Biochemist: The target is the flavin reductase like domain-containing protein from Clostridium.

Target sequence: MKDTFTFDLENMMDNLYRGGAFFTVGDKNKANTMTISWGSIGFMWKKPMFMALIRESRYSNEFLGKNKTYTVSIPHKGTMKEALKICGTKSGRDIDKEKEAGIKFIPSKIVETPIVEGCEKYYECRVVFKQEMDLSNIDEQIKINCYPENETKHILYFGEILTQY

Starting minibinder: SEVYEEILEMIDNIGDPELSEEIKRQIREAMRQYEEGKLSKDEAIRKMRETLRKYKKEITDHHYGDLMMLVSELEEVLR

Co-folded model of the target and the binder:
């Protein structure tokens, strides 16, 4: 029960929705993290999935072209708000996010990509599919509010959840 | 309204308490002026959007998008 991807899912989605999570890519030699909130956990192709929306402009996309794994580290409810702000408003191209956000990358259990120490929940994922958004088919209000001319579209990354804890 | 309270709650999650209070102050002012009849619905909603745009670079992308969606929902439920 506690080891299934559905355990405590309501709380984890609430934490993601309200505060966000660290979406981490790369490996022990070089890693990057960014803050996400928009995503879903589901079941597709006989696999549990963490689907994440990543803006096309984000540094993390360069890592995913090389290493097809990512981790999602969800803070305890109401914690790490400043770290989430820093990791969601600044680029790892420009700053050292561990230092600036006061976070620490530590080894994950099975993938090469590290996790962020001190979070409540971890998902270790392997990308099985990605899709570039086609904004011609999006709801108009969503387009106006989330995709004005100066914002890039998202890439949808579908990651099989290999382990969670 | 429930939507208005959700806007204020979301602002508290942006990770900077001083910024949160300033954004809330401006949002509350627009709402107060609407309730007092000093602003039309359209004017109040425009002021709320302008406030969010002003601080866009200091808010995570998803919080900004969520807040903009919520302001549009507020527009639909105000008289």
């Amino acid at each position: 029960m506690k080891d299934t991807f559905t355990f405590d899912l309501e709380n984890m989605m609430d934490n993601l929705y309200r505060g966000g999570a660290f979406f981490t890519v790369g490996d022990k030699n070089k890693a990057n993290t960014m803050t996400i909130s928009w995503g879903s956990i589901g079941f597709m192709w006989k696999k549990p999935m963490f689907m994440a929306l990543i803006r096309e402009s984000r540094y993390s996309n360069e890592f995913l072209g090389k290493n097809k794994t990512y981790t999602v580290s969800i803070p305890h409810k109401g914690t790490m708000k400043e770290a989430l702000k820093i990791c969601g408003t600044k680029s790892g191209r420009d700053i050292d996010k561990e230092k600036e956000a006061g976070i620490k990358f530590i080894p994950s259990k099975i993938v090469e990509t590290p996790i962020v120490e001190g979070c409540e929940k971890y998902y270790e994922c392997r990308v099985v599919f990605k899709q570039e958004m086609d904004l011609s088919n999006i709801d108009e209000q969503i387009k106006i509010n989330c995709y004005p001319e100066n914002e890039t579209k998202h890439i949808l990354y579908f990651g099989e959840i290999l382990t969670q804890y | 309204s429930e939507v208005y309270e959700e806007i204020l709650e979301m602002i508290d999650n942006i990770g900077d308490p001083e910024l949160s209070e300033e954004i809330k102050r401006q949002i509350r002012e627009a709402m107060r002026q609407y309730e007092e009849g000093k602003l039309s619905k359209d004017e109040a909603i425009r002021k709320m959007r302008e406030t969010l745009r002003k601080y866009k670079k200091e808010i995570t992308d998803h919080h900004y998008g969520d807040l903009m969606m919520l302001v549009s929902e507020l527009e639909e439920v105000l008289r």

Structural biologist: All structures and outcomes discussed here come from computed predictions, not from measurements.

Biochemist: What does N13Q+I14Y do?

Structural biologist: This mutant is expected to reduce affinity, so the starting design remains the current lead. Binder Asn13, in helix 1, hydrogen-bonds to the target's Lys81 and Arg18 backbone, whereas the longer Gln13 only grazes them. In the adjoining loop, Tyr14 makes as little contact as Ile14 did. The lost hydrogen bonds are a plausible cause, though neither change is isolated.

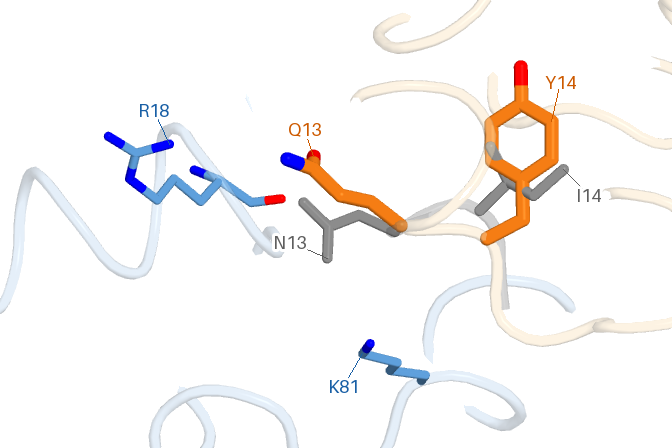
N13Q+I14Y near target Arg18 and Lys81, with old side chains gray, new ones orange and target residues blue. These views use one predicted model apiece and draw its polar contacts as dashes; the text follows the consensus of the predictions, so the two can differ.

Biochemist: What about D66N, in helix 4?

Structural biologist: It is expected to enhance affinity and becomes the current lead. Asn66 keeps the aspartate's hydrogen bond to target Trp38, though with less packing. Elsewhere, binder Met10 settles against target Tyr17, and the binder's Asp12 backbone bonds to target Lys81. A neutral amide may be easier than a charged carboxylate to shield from water beside an aromatic ring.

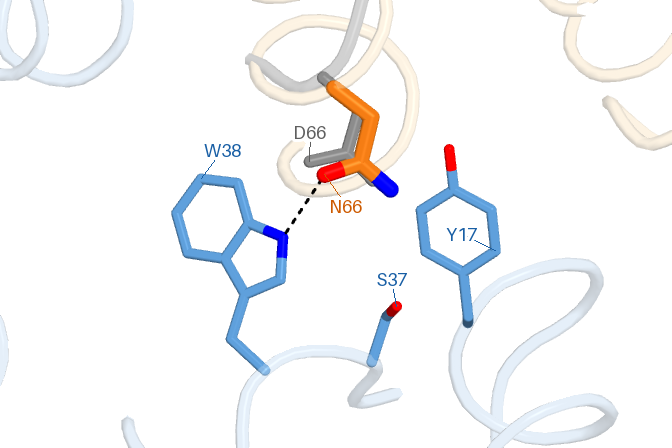
D66N beside target Tyr17, Ser37 and Trp38.

Biochemist: How does M10W fare?

Structural biologist: Predicted affinity falls, so Met10 stays in helix 1. Either side chain rests against target Tyr17, but with tryptophan, binder Glu6 loses its hydrogen bond to that tyrosine, and binder Asp12 and Asn13 also lose contacts. The bulky ring may shift the helix.

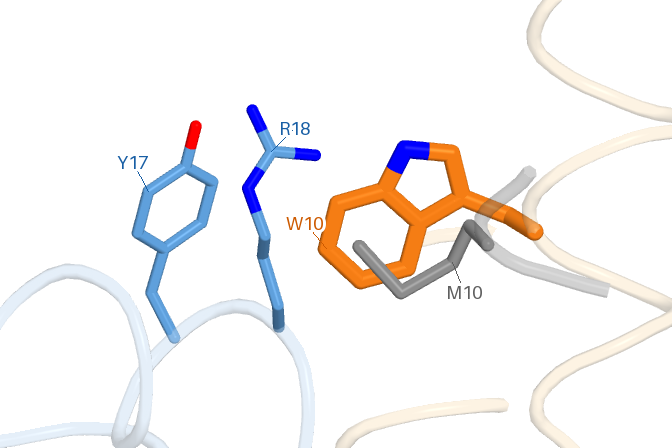
M10W near target Tyr17 and Arg18.

Biochemist: And I14D+D61Q?

Structural biologist: The pair is expected to reduce affinity and is dropped. Asp14 gains a salt bridge to target Lys85, but in helix 4, Gln61 replaces a salt bridge to target Arg55 with a hydrogen bond. That loss may outweigh the gain, although this mutant cannot separate them.

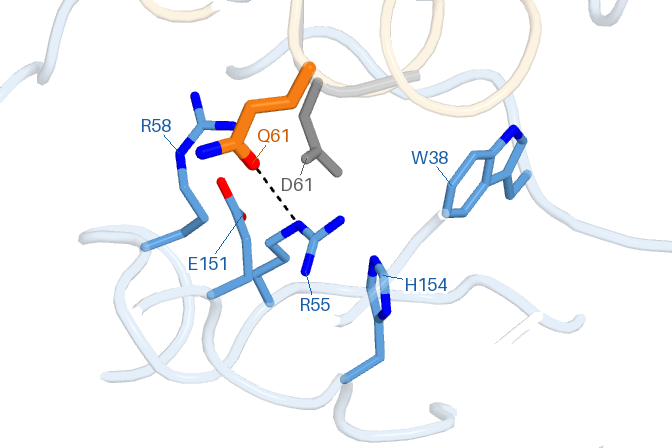
D61Q among target Trp38, Arg55, Arg58, Glu151 and His154.

Biochemist: What happens with E9W+D12Q?

Structural biologist: Weaker binding is predicted, and neither helix 1 change is kept. Trp9 lies against target Arg18 but cannot form Glu9's salt bridge with it, while Gln12 loses the backbone hydrogen bond to target Lys81. Removing negative charge probably suits this basic patch poorly.

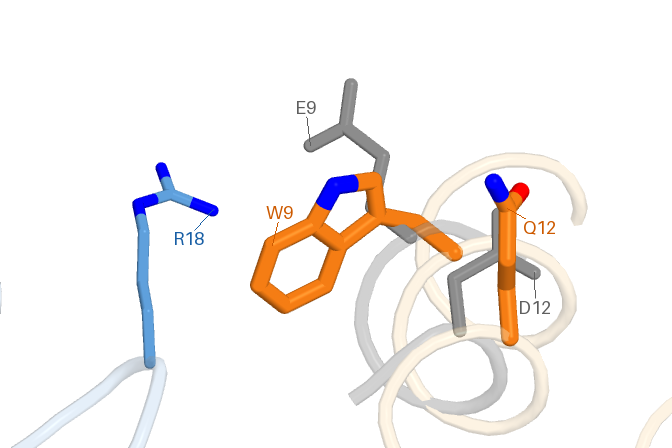
E9W+D12Q with target Arg18.

Biochemist: What about T60V, in the loop before helix 4?

Structural biologist: Expected affinity is about the same, so Thr60 stays. Valine, similar in size but nonpolar, still meets target Gly88 and exchanges contact with target Lys85 for Thr35. Elsewhere, polar contacts are both gained and lost.

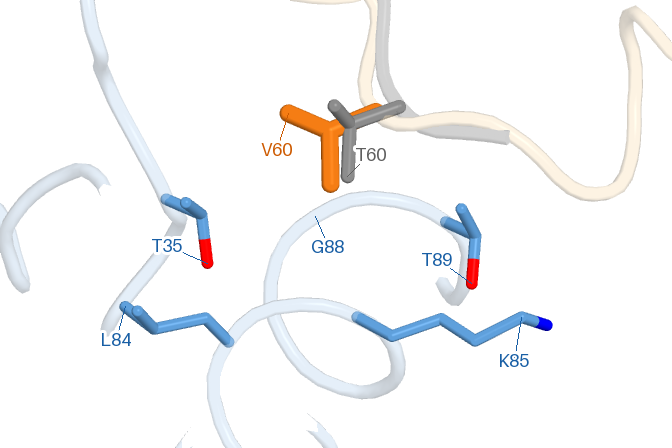
T60V near target Thr35, Lys85 and Gly88.

Biochemist: How does N66D+M68K compare?

Structural biologist: It is expected to reduce affinity, so the current lead stands. In helix 4, Lys68 keeps methionine's contact with target Asn145 and adds a hydrogen bond to its backbone. Asp66 still bonds to target Trp38, but binder Met10 leaves target Tyr17. Undoing the favorable D66N probably contributes, while the lysine's own effect is unknown.

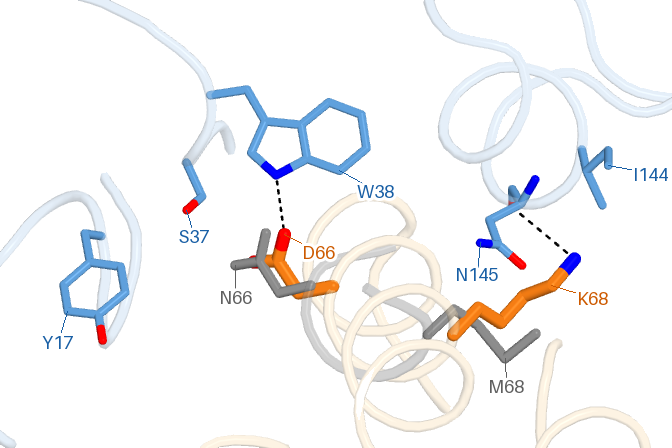
N66D+M68K with target Tyr17, Trp38, Ile144 and Asn145.

Biochemist: And I14L?

Structural biologist: Predicted affinity hardly moves, and the change is not adopted. Leucine, like isoleucine, only brushes target Lys85. Binder Asp16 gains a salt bridge to that lysine without evident benefit.

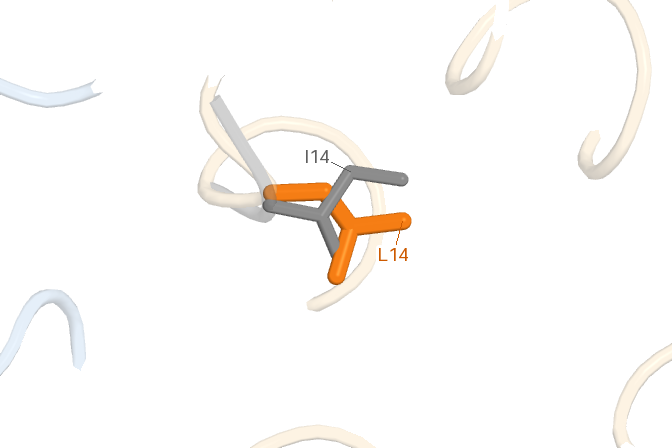
I14L, with no target residue close enough to be drawn.

Biochemist: What does N66L do?

Structural biologist: It is expected to reduce affinity sharply, so Asn66 stays. The mutant cannot be placed reliably on the target, leaving its contacts unknown. Leucine's side chain cannot hydrogen-bond to target Trp38 as aspartate and asparagine do, which suggests that this position needs a polar group.

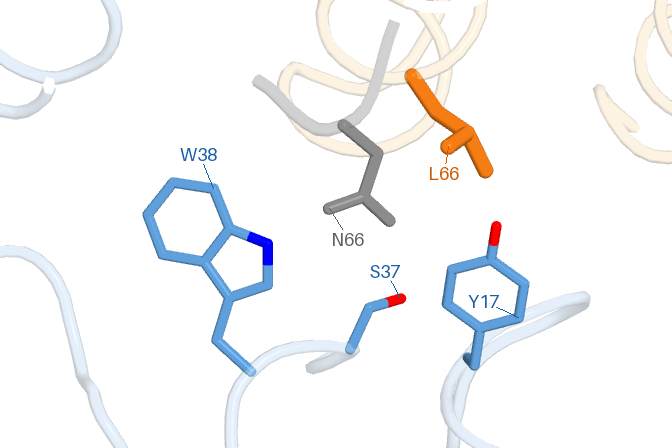
N66L with target Tyr17, Ser37 and Trp38.

Biochemist: What about H62D, also in helix 4?

Structural biologist: Enhanced affinity is expected, and this mutant, which retains D66N, becomes the current lead. His62 rests against target Ser37 and Trp38. Asp62 keeps those contacts, reaches target Ile36, and hydrogen-bonds to the backbone of Ser37 and Trp38. A compact carboxylate is a good partner for backbone NH groups, which may explain the gain.

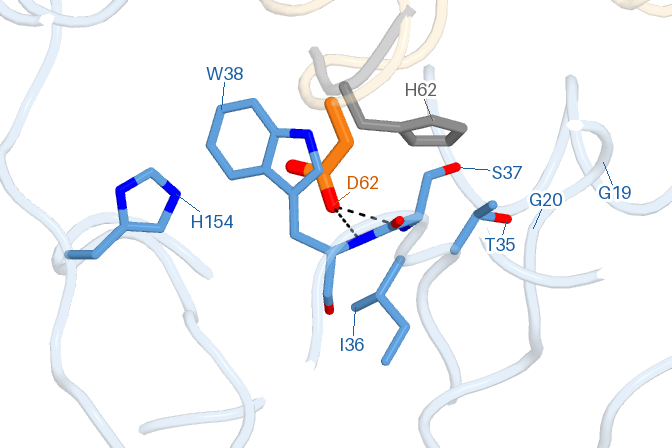
H62D beside target Ile36, Ser37 and Trp38.

Biochemist: How does D61Q fare as a single change?

Structural biologist: It is expected to reduce affinity, so Asp61 remains. In the current lead, that aspartate forms salt bridges to target Arg55 and Arg58. Glutamine still touches Arg55 and hydrogen-bonds to Arg58, but has no charge. Attraction to the arginines apparently matters more than relieving repulsion from the target's nearby Glu151.

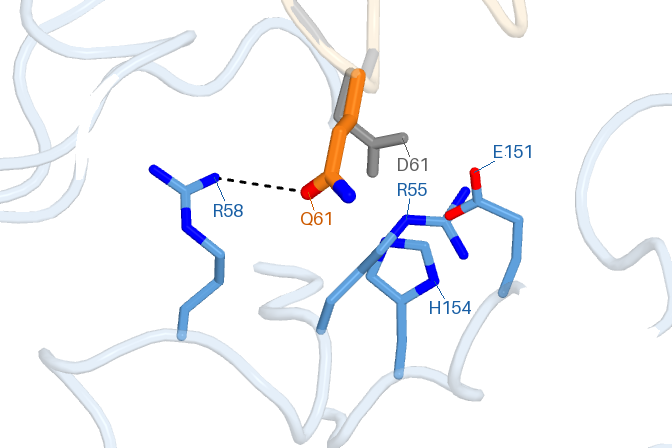
D61Q near target Arg55, Arg58, Glu151 and His154.

Biochemist: And K56Y+D62Y?

Structural biologist: The prediction is for reduced affinity, and both changes are discarded. In helix 3, Tyr56 trades a salt bridge to target Glu151 for a hydrogen bond and contact with target Pro148 and Glu151. Tyr62 spreads across target Thr35 through Trp38 and bonds to the target's Gly19 backbone, but loses the bonds to the Ser37 and Trp38 backbone. The extra surface seems not to repay these losses, though either change could be responsible.

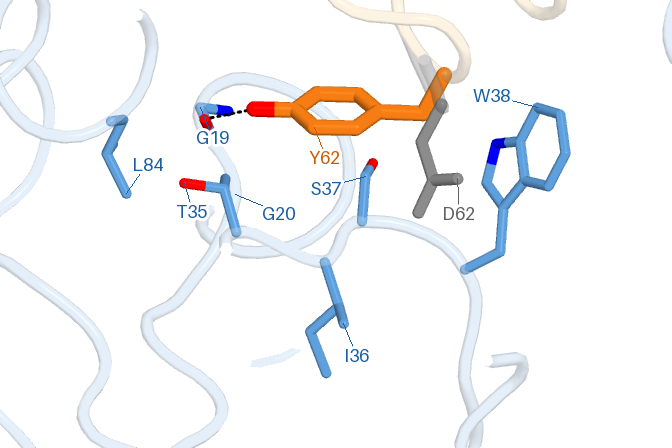
D62Y near target Gly19, Thr35, Ile36, Ser37 and Trp38.

Biochemist: What happens with N66Q?

Structural biologist: Affinity is expected to stay about level, so Asn66 is retained. Glutamine preserves the hydrogen bond to target Trp38 and also reaches target Tyr17, bonding to its backbone. Either neutral amide seems to serve, with no clear reward for the added reach.

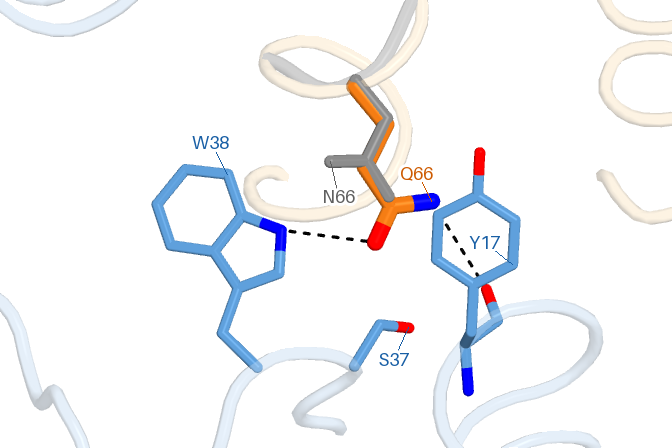
N66Q beside target Tyr17, Ser37 and Trp38.

Biochemist: What about E6M, in helix 1?

Structural biologist: Little difference in affinity is predicted, and Glu6 stays. Methionine gives up the hydrogen bond to target Tyr17 and finds no lasting contact, suggesting that this bond contributes little.

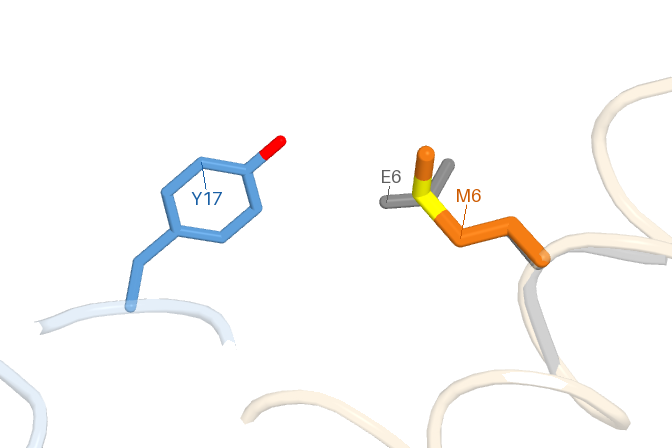
E6M near target Tyr17.

Biochemist: How does I14L+T60V fare?

Structural biologist: Together these changes are expected to enhance affinity, and the mutant becomes the current lead. Val60 keeps threonine's contacts with target Thr35 and Gly88 and adds Lys85, while Leu14 only skims target Lys81 and Lys85. Binder Asp16 replaces binder Glu58 as the salt-bridge partner of Lys85, and binder His63 bonds to the target's Gly19 backbone. Each change was roughly neutral alone, before H62D, so the gain may depend on their pairing or on Asp62. The contacts do not settle which.

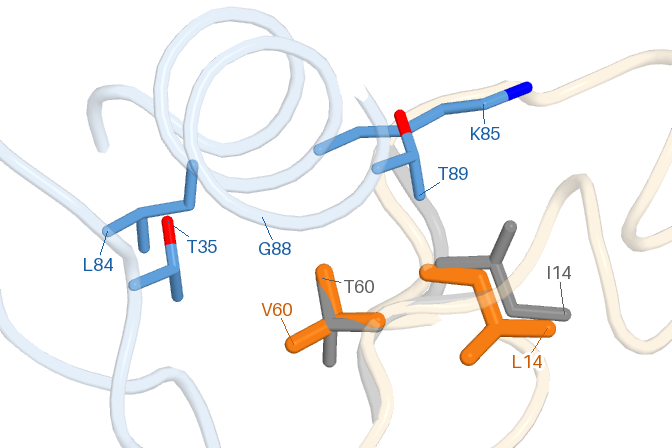
I14L+T60V with target Thr35, Lys85 and Gly88.

Biochemist: Which design is best overall?

Structural biologist: The one carrying I14L+T60V+H62D+D66N. It is expected to bind far more strongly than the starting design, and its interface is predicted with confidence.

Final sequence: SEVYEEILEMIDNLGDPELSEEIKRQIREAMRQYEEGKLSKDEAIRKMRETLRKYKKEIVDDHYGNLMMLVSELEEVLR

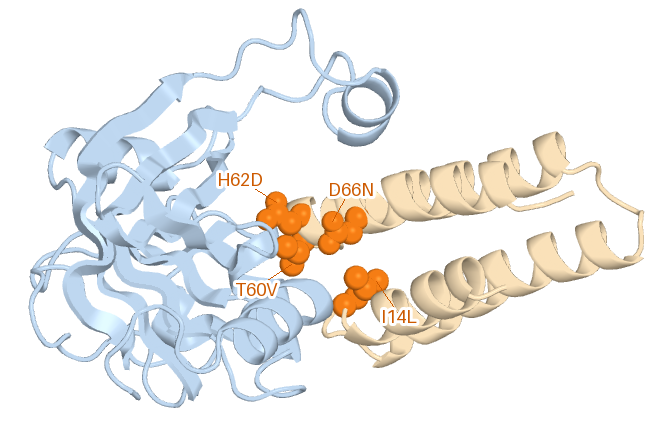
The whole final complex, with the target pale blue, the binder pale orange and side chains that differ from the start as orange spheres.

Biochemist: So what does this target want from a binder?

Structural biologist: The predictions favor a polar core on binder helix 4: a negative charge at 61 for target Arg55 and Arg58, a small hydrogen-bond acceptor such as aspartate at 62 for the target's Ser37 and Trp38 backbone, and a neutral amide at 66 for Trp38. Further along, binder Met68, Met69 and Ser72 gather around target Asn145, though their individual importance is untested.

Around that core, the favored design keeps binder Glu9 and Asn13 facing the target's Arg18 and Lys81 patch, binder Met10 against target Tyr17, and binder Lys56 paired with target Glu151. The binder's loops do best with nonpolar Leu14 and Val60 together.

The predictions argue most strongly against leucine at binder position 66, and also against losing the charge at 61 or placing tryptophan at 10. Mutants with new aromatic rings at 9, 14, 56 or 62 also have lower predicted affinity, although each of those changes comes paired with another.